Substitutions in a nanobody against a fungal RNase III domain-containing protein

The target was an RNase III domain-containing protein from Agaricineae: MQRSVVALIHSRDFSFALPPLTQRAWPMLCDDLDRERLEFLGDALIGSAISEILFHCRPNEGPGFYTNARMVLVANSTFAHLMQKVGLFELCGTAKKAGDAFETVLAAFHHEFGPQAFQTYLRKSFSPLIESVGSACDRYQCV

The starting nanobody, numbered sequentially, was: QVQLQESGGGLVQPGGSLRLSCAASGTDIALLAIGWYRQAPGKERELVASIVLFTLIKYAESVEGRFTISRDNVKNTLYLQMNSLKPEDTAMYYCRDYTTKSWGQGTQVTVSS

Co-folded model of the target and the binder:
Amino acid sequence: MQRSVVALIHSRDFSFALPPLTQRAWPMLCDDLDRERLEFLGDALIGSAISEILFHCRPNEGPGFYTNARMVLVANSTFAHLMQKVGLFELCGTAKKAGDAFETVLAAFHHEFGPQAFQTYLRKSFSPLIESVGSACDRYQCV
Amino acid sequence: QVQLQESGGGLVQPGGSLRLSCAASGTDIALLAIGWYRQAPGKERELVASIVLFTLIKYAESVEGRFTISRDNVKNTLYLQMNSLKPEDTAMYYCRDYTTKSWGQGTQVTVSS
């Protein structure tokens, strides 16, 4: 559930870092249109990567679980909490701007380093959050 | 990591102007998100102005319209142009990127008759 993910993000045991970029990203990030294009791309790329991780990590679940888990994991509010964890929320000002900035940075990372590096980064960074969502769902299943 | 050095503070009369500089050593990714902070005596530090992704500019309400943040990517320098200065702007001013955990020495701005 969303509450469990947010609690994990802010816990002492959770660490998070934005992906590395080099100066090669600066030309696109300096251009207004390219930033908007990166933001648009990042939204889709993150959703696709999270869907693939869920598919492989939770093979015994159905699409209803995948849809609900993805909805929480790729929500703008989730991205804003991650940006708060790295100390950038106050610089962005709002949850929307923080989420848009997160998507833009991840798209720039994908553009510079390719889809394999992007998938590996998301698997590593989001695995604890995916476990948190899975554990919450398991707790609500009566046996 | 980036090393940042503030300069350009001083004593100025109310209504005057100053331009603060923040020189960065390198062109590190840490400069993706950078801002100016200030701390007045006996008060907590506050964000004054920031730039994220070269375009998301935010100002504290108390300085909006009077201060202008800018960045020279060639010189790798962040600027804060402070116009129409008030005694309330008296503080130690710091620049800081999103990865920096410690505060440097800063540059003092004093607005007084």

All structures and binding changes described here were computed, and none was observed experimentally.

The first mutant, L53D/T55N, scored far below the starting design, which remained the template. In CDR2, Leu53 had rested against the target's Leu29, Ala101, Thr104 and Val105, while Thr55 hydrogen-bonded to target Arg35. The mutant had no reliable pose, perhaps because burying a charge in that largely nonpolar patch was costly.

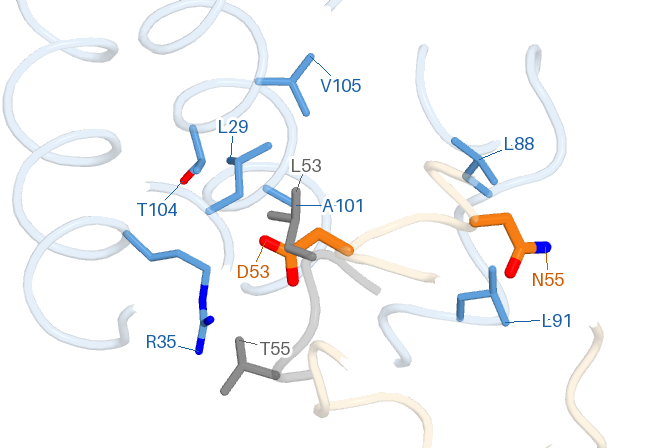
L53D/T55N near target Leu29, Arg35, Ala101, Thr104 and Val105, with old side chains gray, new ones orange and target residues blue. Only one of the repeated predictions is pictured each time, with dashes for its possible hydrogen bonds; some don't hold up in repeat predictions, and the text doesn't count them.

T27S/L53T was predicted to impair binding severely, and could not be placed confidently. Thr27 in CDR1 had reached target Gln23 through a backbone hydrogen bond, which serine could in principle keep. The smaller, more polar Thr53 was therefore the likelier liability.

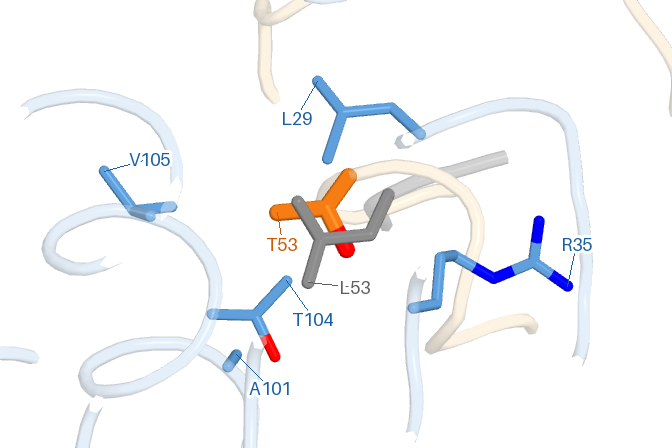
L53T beside target Leu29, Ala101, Thr104 and Val105.

With T27Q/K58L, the modelled interface deteriorated sharply. No dependable pose emerged. Besides altering the residue next to target Gln23, this removed CDR2 Lys58, whose hydrogen bond to the backbone of target Glu90 a leucine side chain cannot make.

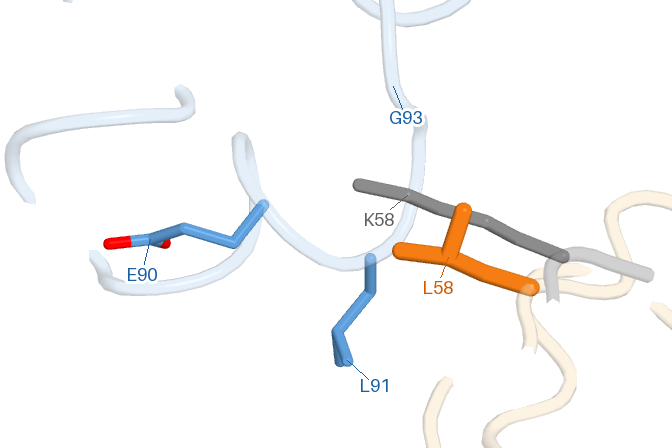
K58L beside target Glu90 and Leu91.

L53I/Y98F scored far above the template and replaced it. Ile53 kept target Ala101 and Thr104, though not Leu29 or Val105 in this model. Phe98 in CDR3, lacking tyrosine's hydroxyl, retained target Leu88 and added Leu91, which framework Leu47 released. In CDR1, Asp28 gained contact with target Thr22, and Ala30 a backbone hydrogen bond to target Trp26. Both new side chains suited nonpolar surroundings, but their contributions could not be separated.

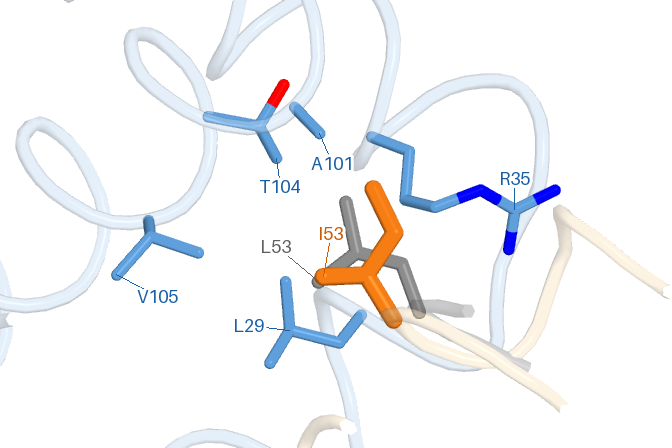
L53I among target Leu29, Ala101, Thr104 and Val105.

D28Q/A33M was predicted to destabilize the complex greatly, and its pose was uncertain. Asp28 had lain against target Thr22 and paired backbones with Gln23. Ala33, also in CDR1, had sat against target Leu88, where methionine may have been too bulky.

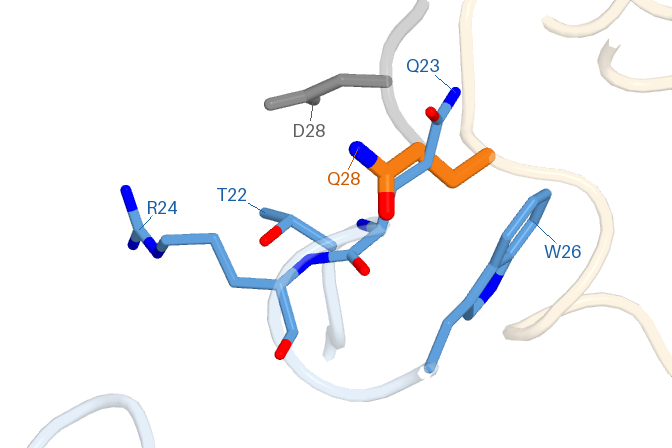
D28Q, laid onto the template's pose, near target Thr22, Gln23 and Trp26.

D28S/T55D also fell far below the template, without a credible pose. Aspartate might have been expected to pair with target Arg35, which Thr55 had hydrogen-bonded, but any such benefit did not show alongside the change next to target Thr22 and Gln23.

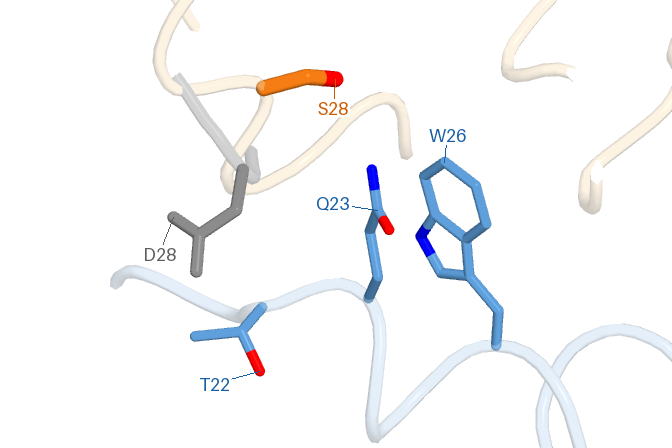
D28S near target Thr22, Gln23 and Trp26.

L32G/F54P was predicted to bind much more weakly, and found no convincing placement. CDR1 Leu32 had contacted target Leu21 and Val105, and CDR2 Phe54 had covered target Trp26, Leu29 and Cys30. Glycine and proline gave up much of that hydrophobic surface and may also have distorted the loops.

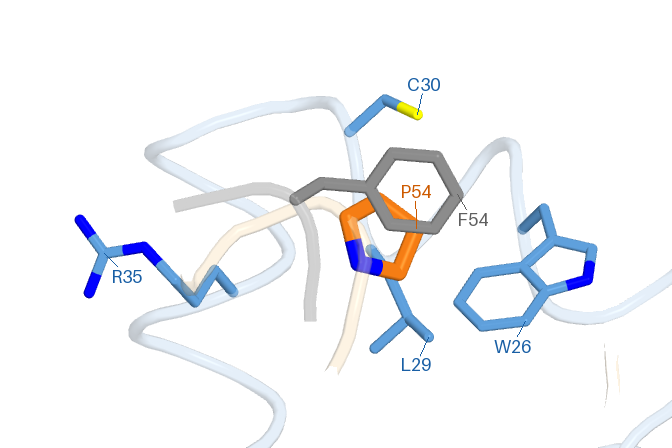
F54P facing target Trp26, Leu29 and Cys30.

For F54L/F98Y, the predicted loss of binding was again large, and the pose unresolved. The mutant removed the ring facing target Trp26 and restored a hydroxyl near target Leu88 and Leu91. Hydrophobicity alone may not have sufficed at position 54, although the reversion could also have been responsible.

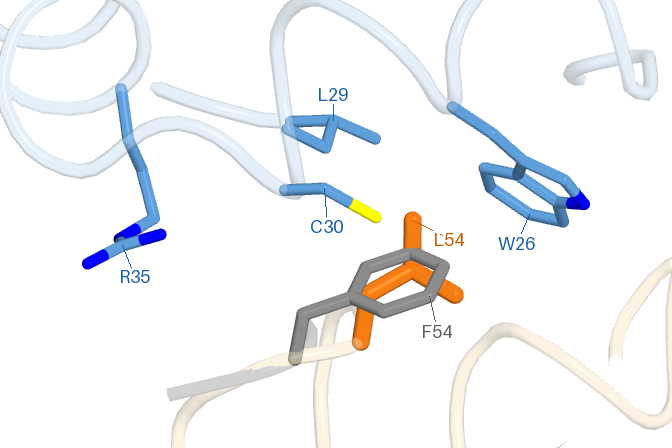
F54L facing target Trp26, Leu29 and Cys30.

L32I/I34L was predicted to improve binding and became the template. Where Leu32 had packed against target Leu21 and Val105, Ile32 only grazed them, along with Leu18 and Trp26. Neither residue at 34 touched the target consistently. Binder Ala30 traded its hydrogen bond to Trp26 for packing, while Asp28 lost target Thr22 and Phe54 lost target Leu29. These contacts did not readily explain the gain.

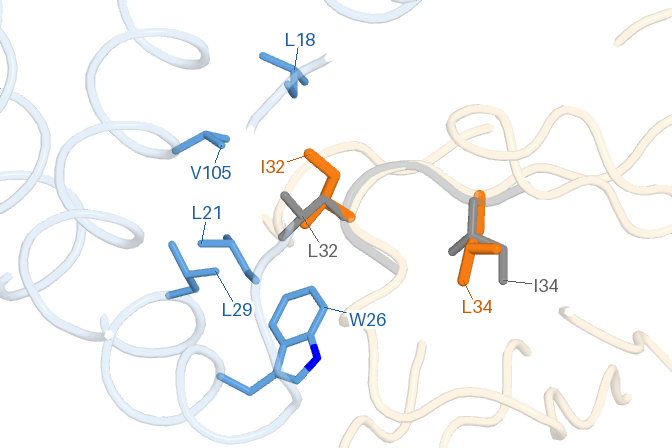
L32I/I34L with target Leu18, Leu21, Trp26 and Val105.

F54L/F98M scored far below this template, with no trustworthy pose. It removed aromatic rings from target Cys30 and from target Leu88 and Leu91. Flat, rigid side chains may have fitted these helical surfaces better than aliphatic ones.

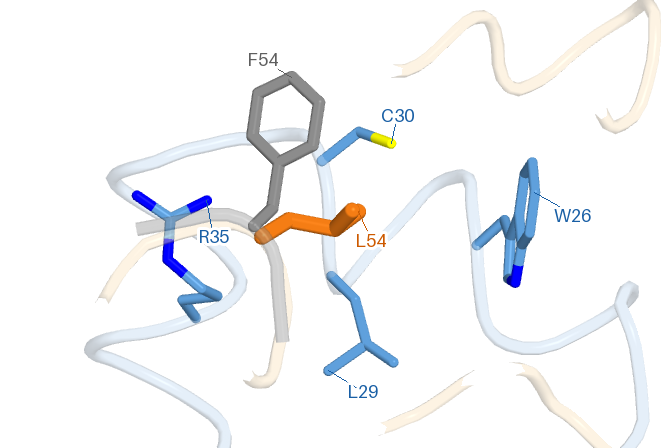
F54L near target Trp26, Leu29 and Cys30.

D28Q/L56W was predicted to bind more weakly. Trp56 in CDR2 kept leucine's contacts with target Cys92 and Lys97 and added a hydrogen bond to the Lys97 backbone. Gln28, however, lost the backbone pairing with target Gln23, and framework Asn73 shifted from target Trp26 to Cys30. An extra hydrogen bond did not guarantee a better design.

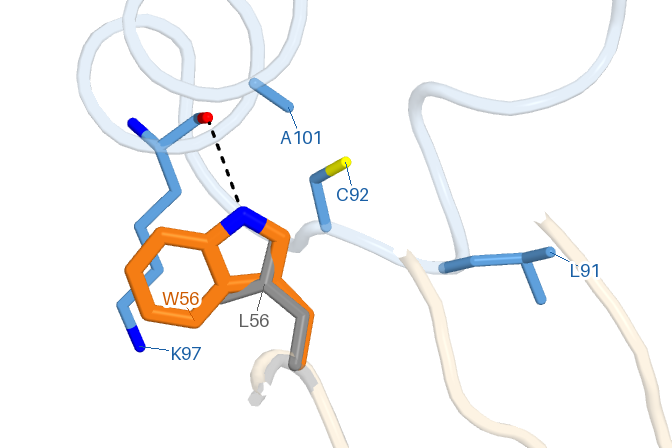
L56W beside target Cys92 and Lys97.

The modelled interface deteriorated badly with I32T/K58Y, leaving the pose in doubt. Threonine brought a hydroxyl toward the nonpolar patch around target Leu21 and Trp26, while tyrosine replaced the amine that had bonded to the backbone of target Glu90. Either could have mattered.

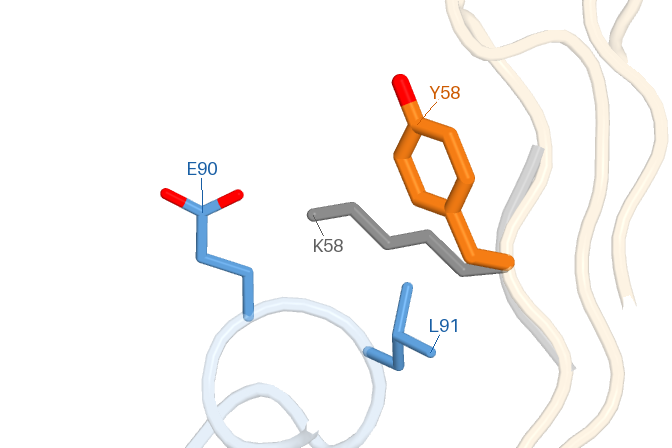
K58Y, laid onto the template's pose, beside target Glu90 and Leu91.

D28T/T55N was predicted to stabilize the complex and was carried forward. In the template, Thr55 had only rested against target Arg35, whereas Asn55 also hydrogen-bonded to it, plausibly through its amide oxygen. Thr28 gave up the backbone pairing with target Gln23, so that bond appeared dispensable. Binder Ile29, Ile32 and Val52 gained packing on target Pro20, Trp26 and Cys92, respectively, while Asn73 lost Trp26. Since T55N was tolerated here, suspicion for the first mutant's result fell more heavily on Asp53.

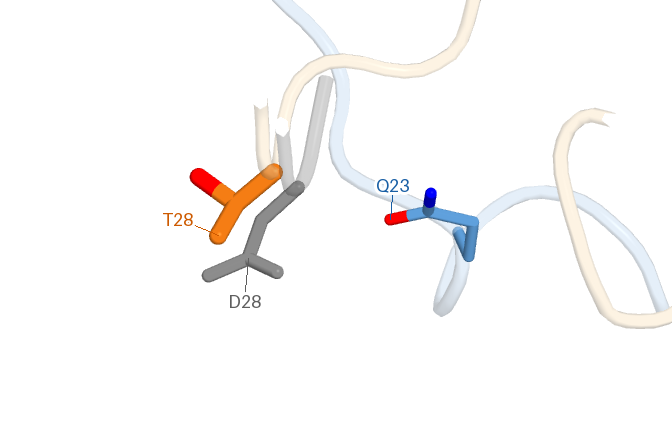
D28T beside target Gln23.

I53M/N55G scored far below the new template. Ile53 had by now been contacting target Leu29, Ala101, Thr104 and Val105, but methionine kept only Thr104 and Val105. Glycine lost the hydrogen bond to target Arg35 and scarcely reached it. Binder Ala30 also lost its hold on target Leu21 and Thr22, suggesting that the disturbance spread to CDR1.

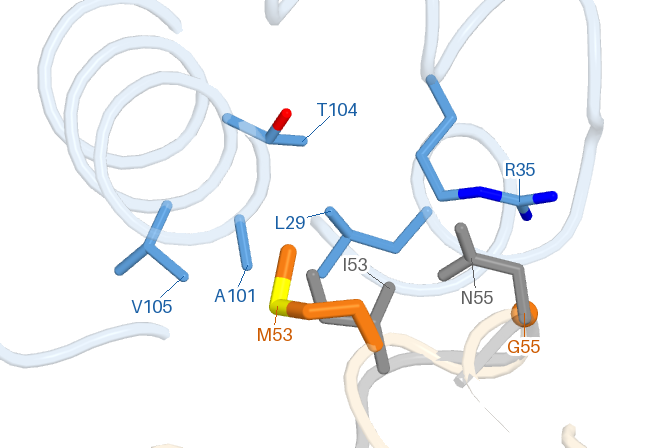
I53M/N55G near target Leu29, Arg35, Ala101, Thr104 and Val105.

I32S/F98A was predicted to impair binding heavily, and no pose was reliable. Ile32 had packed against target Trp26, and Phe98 against target Leu91. Shrinking both probably left these hydrophobic surfaces poorly covered.

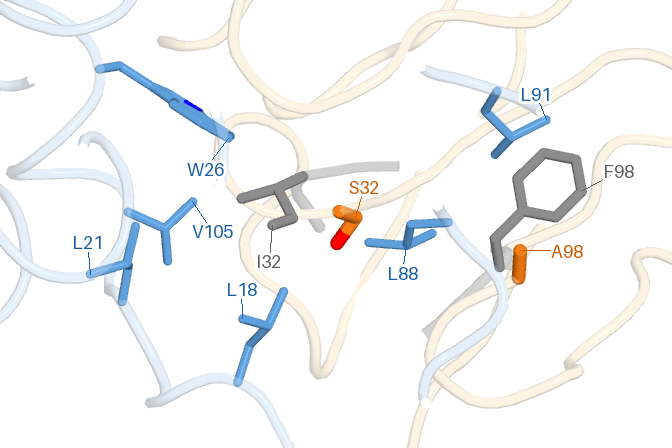
I32S/F98A, laid onto the template's pose, with target Leu21, Trp26, Leu88 and Leu91.

L31V/I53M scored below the template. In CDR1, Val31 only brushed target Trp26, as leucine had, while Met53 again lost target Ala101. Binder Ile32 and Arg71 released Trp26, though Asn76 gained it, and Val52 left target Cys92. Flexible methionine may have filled this site less snugly than branched isoleucine.

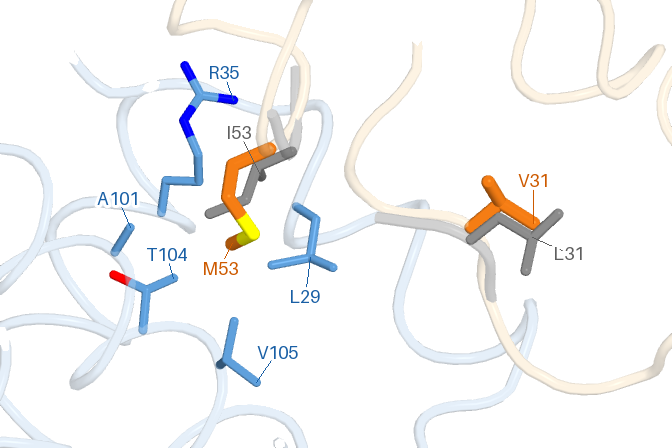
L31V/I53M with target Leu29, Ala101, Thr104 and Val105.

N55Y/K58I was predicted to destabilize the complex. Tyr55 still lay against target Arg35, and Ile58 against target Leu91, but the hydrogen bonds to Arg35 and the Glu90 backbone were gone. Binder Ile32, Val52 and Ile53 also lost some packing. Nonpolar contact apparently did not make up for these losses.

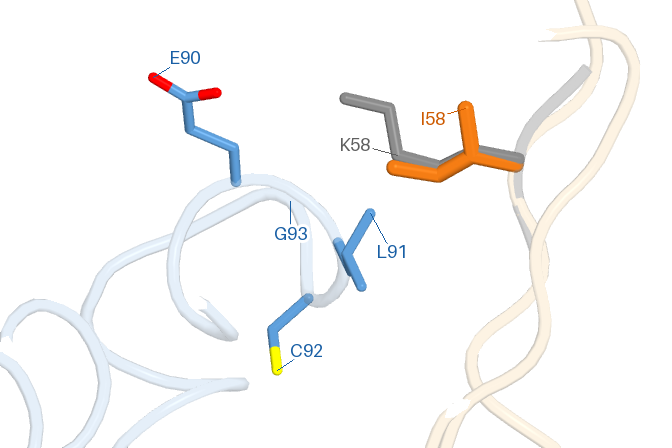
K58I beside target Glu90, Leu91 and Cys92.

The best design thus carried D28T/L32I/I34L/L53I/T55N/Y98F. It scored far above the start, with a confidently modelled interface, and its sequence was: QVQLQESGGGLVQPGGSLRLSCAASGTTIALIALGWYRQAPGKERELVASIVIFNLIKYAESVEGRFTISRDNVKNTLYLQMNSLKPEDTAMYYCRDFTTKSWGQGTQVTVSS

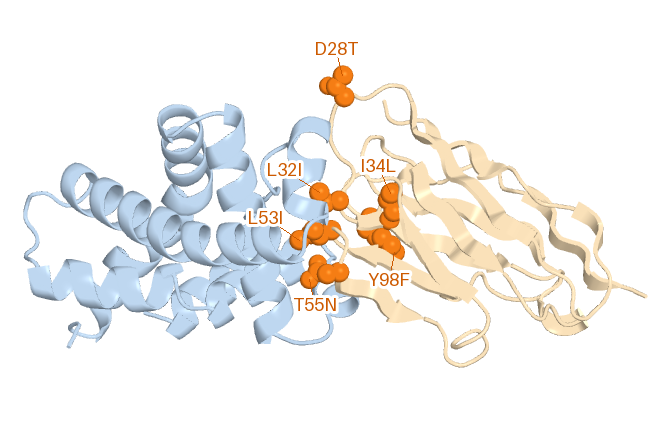
The final complex, with the target pale blue, the nanobody pale orange and the side chains that differ from the start as orange spheres.

Because substitutions came in pairs, the preferences of individual positions remained inferences. The predictions favored a hydrophobic CDR2 at the heart of the interface, with branched Ile53 against target Leu29, Ala101, Thr104 and Val105, and aromatic Phe54 against target Trp26, Leu29 and Cys30. Nearby, binder Val52 and Leu56 covered target Cys92, Phe98 lay on target Leu91, and small Ala33 met target Leu88. Binder Ala30, Ile32 and framework Arg71 gathered around target Trp26, with Ala30 also pairing backbones with target Leu21.

The favored polar partners were a neutral hydrogen-bonding residue at 55, such as asparagine, for target Arg35, and lysine at 58 for the backbone of target Glu90. The predictions argued against small or polar residues at 32 and 53, methionine at 33 or 53, removing the ring at 54 or 98, and giving up the hydrogen bonds at 55 and 58.